Designing an antibody Fv against an Enterococcus faecium antitoxin

How can one antibody surface suit acidic, nonpolar and basic side chains at once? That is the problem posed by this ribbon-helix-helix antitoxin from Enterococcus faecium, where the site runs from glutamate-bearing helices, past hydrophobic residues, into a polar, positively charged tail. Every structure and effect on binding described here is a presumably sensible estimate from a structure prediction model, and none has been measured.

Target: MVVNKEKVRKYVTLKIASVEYLEKRAKEEEKTRGKKVTVSELLEELIESDQTIRRAFTNRSVKS

Starting design: VH: QVQLQQSGAELVRAGSSVKMSCKASGYISRGILFNWVKQRPGQGLEWIGYILYLLGQTSYNEKFKGKTTLTVDRSSSTAYMQLRSLTSEDAAVYFCARIEVDEDDDHYTPFDSWGQGTTLTVSS VL: DIQMTQTTSSLSASLGDRVTISCRASQDTSNNINWYQQKPDGTVKLLIYYSSNLSSGVPSRFSGSGSGTDYSLTISNLEHEDIATYFCQQNGYNKITFGGGTKLEIK

Here is the predicted structure of the unmutated complex.
């Protein structure tokens, strides 16, 4: 299901504990930021965080 | 250009804790990692750990895991480092430095900005 | 755990000289080596990143080279403002280590 030109909807199966963690973490972020934080936004930020860390610390070959 | 301003010198009693700050000014991207580096008098540089600005993920040098806690405050663009159970071995200058991940192909990420350092003295 | 070794802890040279500071890694770093300058007042700045790239605003008399485990920083036409300690550094696999530093003095 396409949400807009840059996003699509995908259904996933997660452990119950994982879903509970995401919901709890989103509520914590909401308190910190003072605005609604959805599980989808949190997942996007977790992905962005992993990409940032990998780019910062991954050994790289010389660009050719 | 981002500049890092660190809190002032600290004189703290052995056995207590200290918390020092590193405030970023200028443009703050979500991909900034704040790193902390220790330098004892007359010695080299020792990496302590980093904290990712976006969600506060941390990584620590094993030597510092029980000693150090890193946090960020996104409302003030400030990273913090707390040192606990201070001893004379903790007396040093502490630098913050940033890694900013570039979205372009040349995204190798040195410590491209350094704070001025915070001197910690530990008294008995 | 990658060890970074700068075997020369102190180096003395004359104005106008060309000096080379060496850095050896305990294993292949694939050019993920950076060089920093620490002035006598304690301030630190980036000189060279990814083995050979000159950081913005750094004079072209600084250059970096090397591959595998052996890297070097070269300073041509040495000036008084180059009195400093020079550190190599690697970052990979979520781990950062520095060389022990090489202090450069002018005779």
């Amino acid at each position: 299901m396409v949400v807009n030109k840059e996003k699509v909807r995908k259904y996933v199966t997660l452990k119950i504990a994982s879903v509970e963690y995401l919901e709890k973490r989103a509520k914590e972020e909401e308190k910190t930021r003072g605005k609604k934080v959805t599980v989808s936004e949190l997942l996007e930020e977790l992905i962005e965080s992993d990409q940032t860390i990998r780019r910062a610390f991954t050994n790289r070959s010389v660009k050719s | 250009q981002v500049q890092l301003q660190q809190s002032g010198a600290e004189l703290v009693r052995a056995g207590s804790s200290v918390k020092m700050s590193c405030k970023a000014s200028g443009y703050i991207s979500r991909g900034i990692l704040f790193n902390w580096v220790k330098q004892r008098p007359g010695q080299g540089l020792e990496w302590i750990g980093y904290i990712l600005y976006l969600l506060g993920q941390t990584s620590y040098n094993e030597k510092f895991k029980g000693k150090t806690t890193l946090t960020v405050d996104r409302s003030s663009s400030t990273a913090y480092m707390q040192l606990r159970s201070l001893t004379s071995e903790d007396a040093a200058v502490y630098f913050c430095a940033r890694i900013e991940v570039d979205e372009d192909d040349d995204h190798y990420t040195p410590f491209d900005s350094w704070g001025q350092g915070t001197t910690l003295t530990v008294s008995s | 755990d990658i060890q970074m070794t700068q075997t020369t802890s102190s180096l003395s040279a004359s104005l106008g000289d060309r000096v080379t500071i060496s850095c050896r890694a305990s294993q292949d770093t694939s050019n993920n080596i950076n060089w920093y300058q620490q002035k006598p007042d304690g301030t630190v700045k980036l000189l060279i990143y990814y083995s050979s790239n000159l950081s913005s605003g750094v004079p072209s008399r600084f250059s970096g080279s090397g591959s595998g485990t052996d890297y070097s920083l070269t300073i041509s036409n040495l000036e008084h403002e180059d009195i400093a300690t020079y550190f190599c550094q690697q970052n990979g696999y979520n781990k950062i280590t520095f060389g022990g530093g090489t202090k450069l003095e002018i005779k």

Numbering is sequential along each chain and follows no antibody scheme. Binder residues are marked heavy or light, and unmarked residues belong to the target. Each step mutates the incumbent, the best design so far, and is judged against it.

1. What does heavy His107Asp do in CDR-H3? It is predicted to be neutral, and the starting design stays. The histidine rests against target Arg55, whereas the aspartate finds no lasting partner. Placing an acid near an arginine does not guarantee a salt bridge.

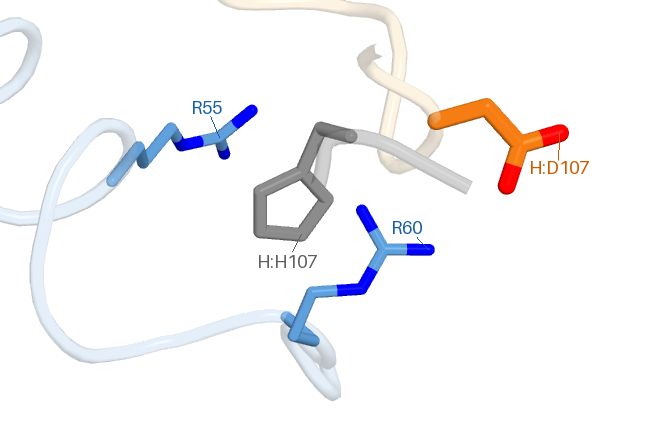
Heavy His107Asp near target Arg55 and Arg60, with the old side chain gray, the new one orange and target residues blue. Here and below, any dashes link polar atoms that lie close in one sampled model; the discussion ignores those that don't recur across predictions.

2. How does heavy Arg30Asp + heavy His107Glu fare? By the model, this variant is less likely to bind, so it is dropped. Heavy Arg30 in CDR-H1 forms salt bridges with Glu45 and Glu48, and aspartate replaces that attraction with a like charge beside Glu48. This is the likelier cause, although heavy Glu107 also gives up the contact with Arg55.

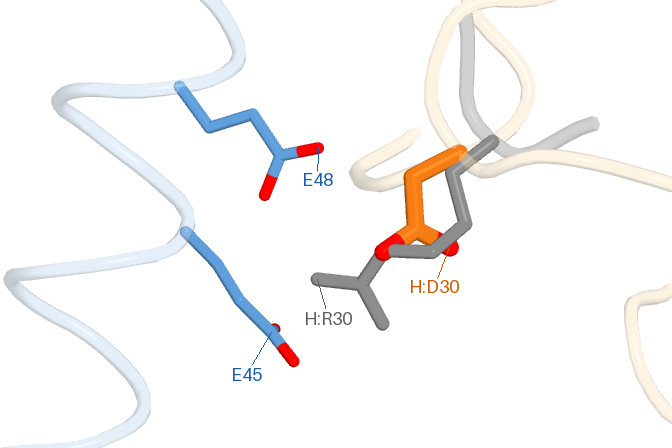
Heavy Arg30Asp with target Glu45 and Glu48.

3. What about heavy Arg30Asp + light Asn32Tyr? The pair is predicted to be deleterious and is not kept. In CDR-L1, the tyrosine lies against Thr58 and Asn59, which the asparagine only grazes. Heavy Asp30 again faces Glu48, however, and the lost salt bridges probably outweigh any added packing.

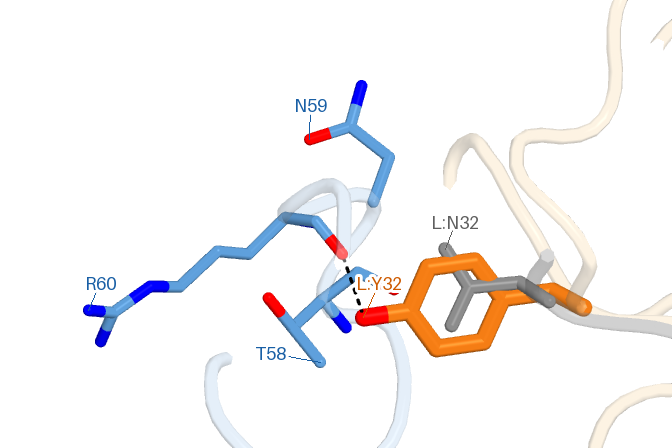
Light Asn32Tyr with target Thr58, Asn59 and Arg60.

4. What follows from heavy Arg30Ala + heavy Gly31Glu + heavy Leu55Ile + heavy Asp105Phe? Binding becomes far less likely, by the model, and the incumbent stands. The variant cannot be placed reliably, so only the old contacts offer clues. Alanine cannot keep the salt bridges of heavy Arg30, and a β-branched isoleucine may fit poorly where heavy Leu55 of CDR-H2 meets Leu42, Glu45 and Leu46. No single mutation can be blamed.

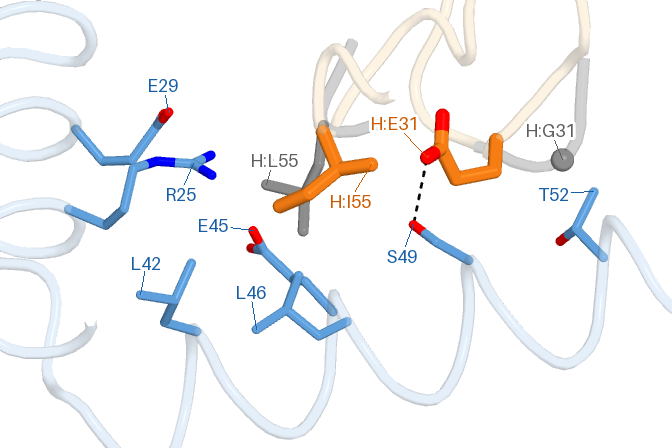
Heavy Leu55Ile and heavy Gly31Glu with target residues including Leu42, Glu45, Leu46 and Thr52.

5. How does the model judge heavy Gln57Arg + heavy Glu103Phe? The pair is predicted to be beneficial and gives a new incumbent. In CDR-H2, heavy Arg57 trades a hydrogen bond to Ser49 for a salt bridge with Asp50 and packing against Ile53. In CDR-H3, an unengaged glutamate becomes a ring that covers Gln51, Thr52 and Arg55, while its backbone hydrogen-bonds to Arg55. Heavy Asp106 also pairs with Arg55. Either mutation, or both, could supply the gain.

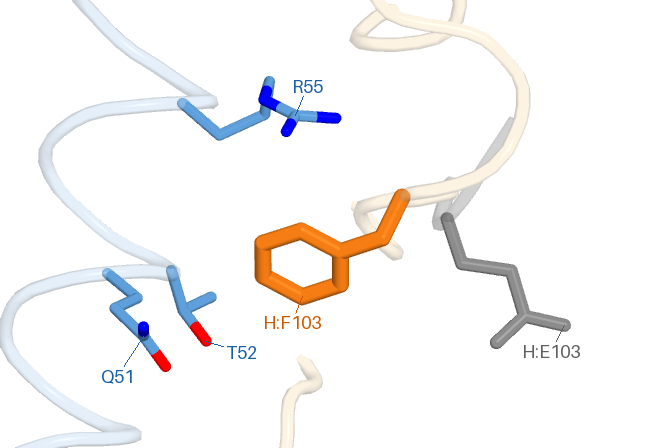
Heavy Glu103Phe with target Gln51, Thr52 and Arg55.

6. Where does heavy Arg30Thr + heavy Arg57Gln + heavy Phe103Gly lead? The predicted effect is deleterious, so nothing is carried forward. Threonine offers Glu48 a hydrogen bond in place of the salt bridges, glutamine returns to Ser49 and releases Asp50, and glycine hardly reaches Arg55. Charge pairing and packing shrink together, and both losses may matter.

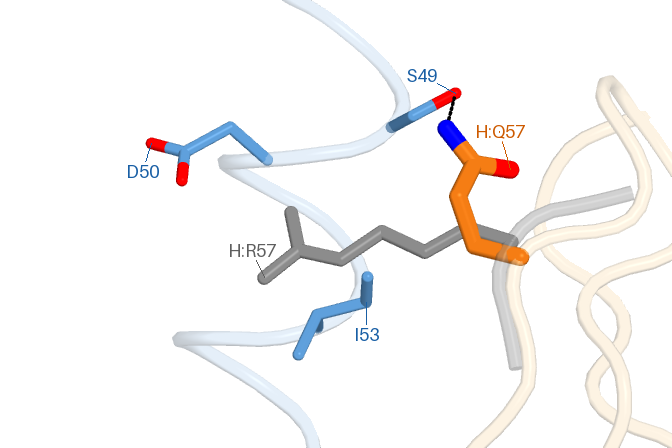
Heavy Arg57Gln with target Ser49, Asp50 and Ile53.

7. What happens with heavy Tyr50Arg + heavy Leu55Phe + heavy Arg57Ala, all in CDR-H2? The set is predicted to be strongly deleterious and is discarded. No dependable structure emerges. In the incumbent, heavy Tyr50 touches Ile53 and Phe57, a nonpolar setting that may resist a charge. Phenylalanine could crowd the space beside Leu42 and Leu46, and alanine cannot pair with Asp50.

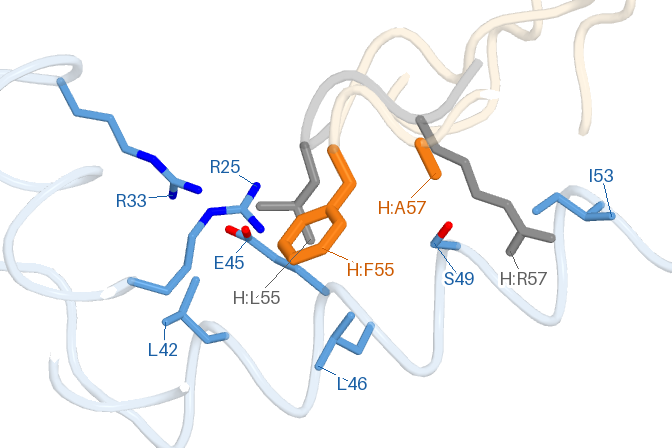
Heavy Leu55Phe and heavy Arg57Ala with target residues including Leu42, Leu46, Ser49 and Ile53.

8. Does light Asn91Gln in CDR-L3 change anything? By the model, binding is about as likely as before, and the incumbent remains. The longer amide keeps the hydrogen bond to the Ala56 backbone and adds contact with Phe57, while heavy Asp106 switches from Arg55 to Arg60. Either amide seems to serve.

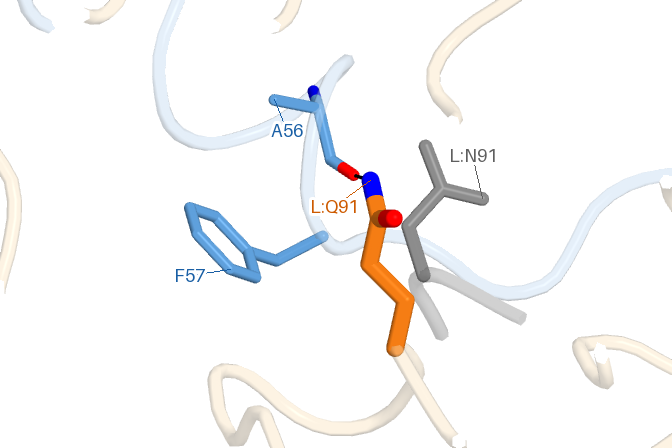
Light Asn91Gln with target Ala56 and Phe57.

9. What is the effect of heavy Gly31Arg in CDR-H1? This mutation is predicted to be beneficial and joins the incumbent. Glycine merely brushes Thr52, whereas arginine lies along it and forms a salt bridge with Glu48. Heavy Leu33 and heavy Leu52 gain packing too. Here the credit goes to one mutation, probably because its long, positive side chain suits the acidic helix face.

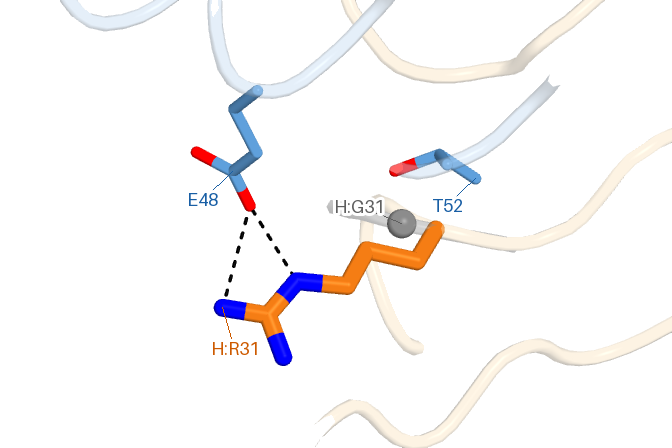
Heavy Gly31Arg with target Glu48 and Thr52.

10. How does heavy Leu33Phe + heavy Asp104Glu + light Ile96Val compare? The model finds it more likely to bind, and it becomes the incumbent. Heavy Phe33 in CDR-H1 keeps the leucine's contacts with Ile53, Ala56 and Phe57 and extends to Thr52. Light Val96 still meets Phe57, and heavy Glu104 stays unengaged. Heavy Arg57 exchanges Asp50 for Ser49, so that salt bridge appears dispensable. A closer fit around Phe57 is a plausible explanation, though no mutation is isolated.

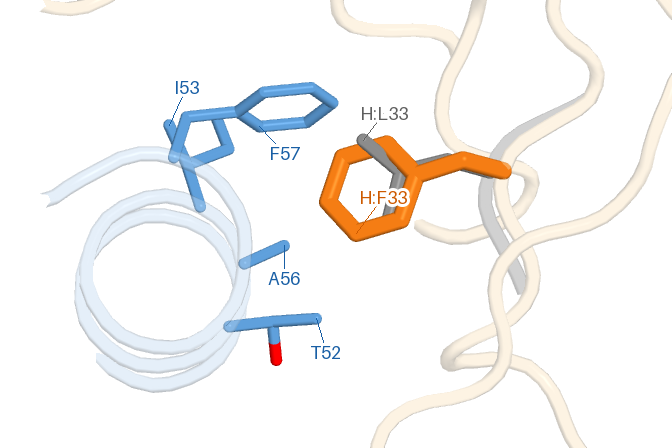
Heavy Leu33Phe with target Thr52, Ile53, Ala56 and Phe57.

11. What comes of heavy Arg30Lys + heavy Leu52Arg? A large deleterious effect is predicted, and the pair is set aside. Lysine keeps the salt bridge to Glu45 but misses Glu48. In CDR-H2, heavy Arg52 still meets Thr52 and Ile53 but loses Ser49, as do heavy Leu54 and heavy Arg57. Putting a charge in this packed spot may be costly, although the lysine could share the blame.

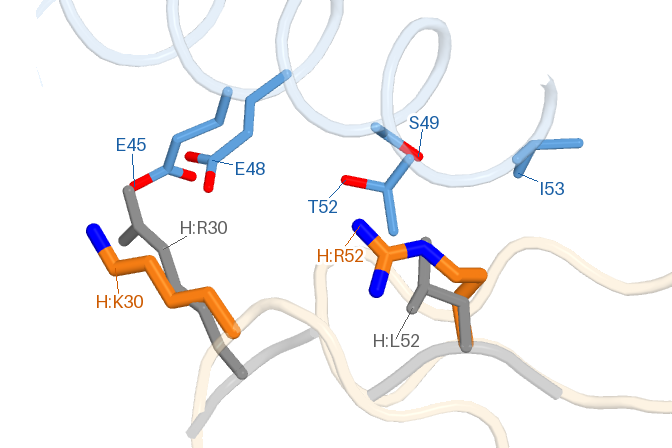
Heavy Leu52Arg and heavy Arg30Lys with target Glu45, Glu48, Ser49, Thr52 and Ile53.

12. And heavy His107Glu + heavy Thr109Asp + light Thr29Leu + light Asn91Gln? Together they are predicted to be beneficial, and all enter the incumbent. Heavy Asp109 in CDR-H3 gives up a hydrogen bond to the Ala56 backbone for salt bridges with Arg55 and Arg60. The backbone of heavy Glu107 now bonds to Arg55 as well as Arg60, while contacts at the mutated light positions hardly change. Charge matching is a likely reason, but the credit belongs to the set.

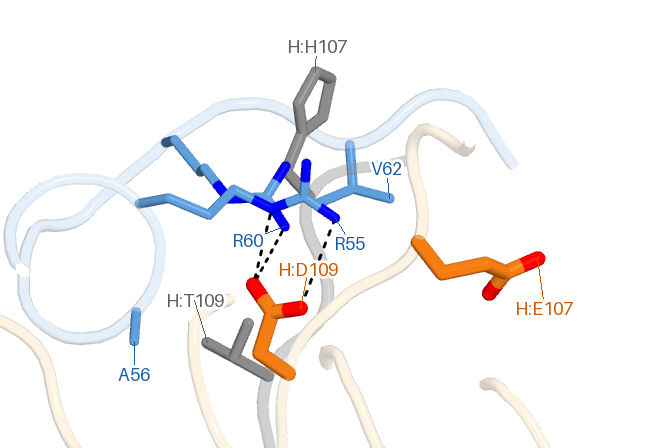
Heavy Thr109Asp and heavy His107Glu with target Arg55, Ala56, Arg60 and Val62.

13. What does heavy Arg30Asp + heavy Asp106Glu + heavy Asp109Tyr + light Asn32Tyr bring? The result is less likely to bind, by the model, and the incumbent holds. Each mutated heavy position loses its salt bridging, whether to Glu45 and Glu48 or to the target arginines. Heavy Tyr109 rests on Arg55 and Ala56, and light Tyr32 on Asn59 and Arg60, but this packing apparently cannot compensate.

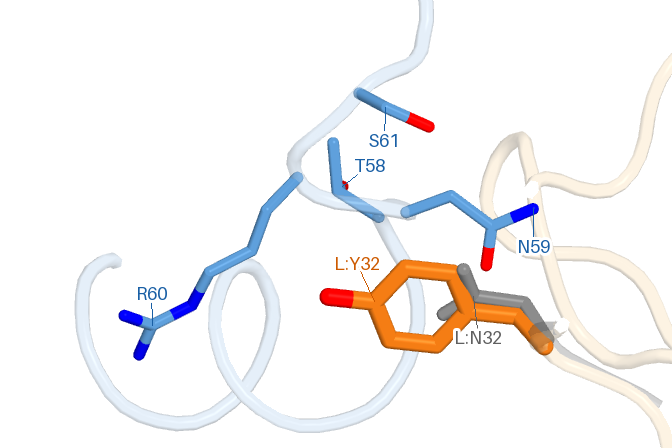
Light Asn32Tyr with target Thr58, Asn59, Arg60 and Ser61.

14. How does heavy Phe33Tyr + light Asn32Ser + light Tyr50Trp + light Gly92Lys turn out? The model makes it much less likely to bind, so it is dropped. Its placement is too uncertain to reveal a cause. The added hydroxyl may be unwelcome beside Ile53 and Phe57, and the light mutations may disturb the tail, where light Asn32 and light Tyr50 bond to the backbone of Arg60 and Val62, respectively.

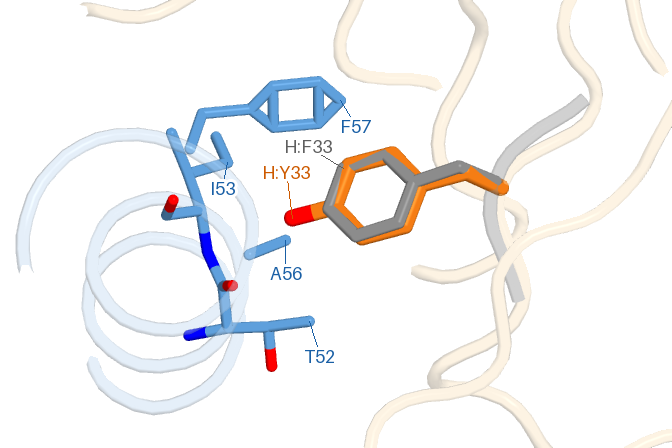
Heavy Phe33Tyr with target Thr52, Ile53, Ala56 and Phe57.

15. What of heavy Phe33Leu + heavy Phe103Met + light Leu29His + light Tyr50Asn? This step is predicted to be deleterious and is not adopted. Heavy Leu33 only skims the patch that the ring covers, heavy Met103 retains just Gln51, and light Asn50 in CDR-L2 lets go of Ser61 and Val62. Light His29 has no stable contact. Lost aromatic packing is the probable common thread.

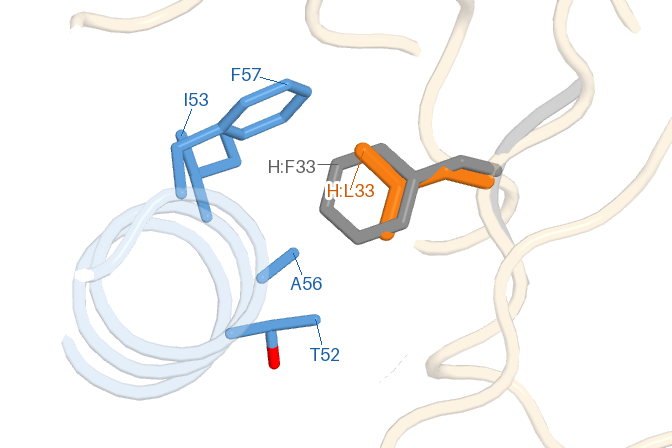
Heavy Phe33Leu with target Thr52, Ile53, Ala56 and Phe57.

The best design overall is the incumbent from step 12, which carries the mutations of steps 5, 9, 10 and 12. By the model, it is far more likely to bind than the start, and its interface is predicted with confidence.

Final design: VH: QVQLQQSGAELVRAGSSVKMSCKASGYISRRIFFNWVKQRPGQGLEWIGYILYLLGRTSYNEKFKGKTTLTVDRSSSTAYMQLRSLTSEDAAVYFCARIEVDFEDDEYDPFDSWGQGTTLTVSS VL: DIQMTQTTSSLSASLGDRVTISCRASQDLSNNINWYQQKPDGTVKLLIYYSSNLSSGVPSRFSGSGSGTDYSLTISNLEHEDIATYFCQQQGYNKVTFGGGTKLEIK

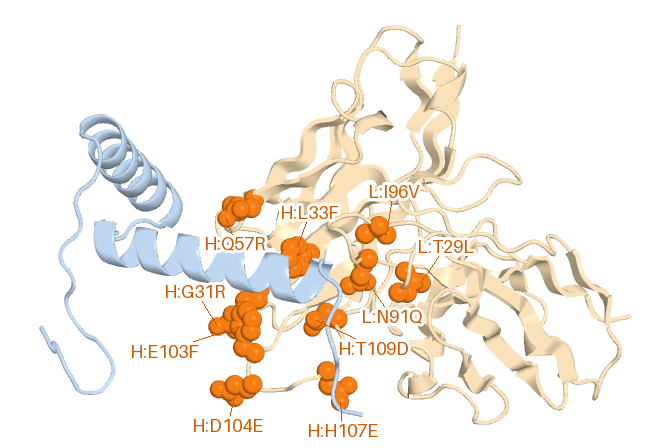
The whole final complex, with the target pale blue, the binder pale orange and side chains that differ from the start as orange spheres.

So what does this target want? At the acidic end, the predictions favor arginines at heavy 30 and 31, facing the Glu45 and Glu48 patch. Along the helix, they favor nonpolar packing from leucines at heavy 52, 54 and 55, with heavy Arg57 beside Ser49 and Ile53 and heavy Phe103 over Gln51, Thr52 and Arg55. Target Phe57 is surrounded by heavy Phe33, heavy Tyr50, light Val96 and an amide at light 91. At the basic end, they favor CDR-H3 acids such as heavy Asp109 against Arg55 and Arg60, while light Asn32 and light Tyr50 hold the tail's backbone.

The predictions disfavor designs that replace heavy Arg30, put a charge at heavy 50 or 52, reshape heavy Leu55 or exchange the interface's aromatic residues. These cautions all come from combined mutations, so each is an inference about the individual position.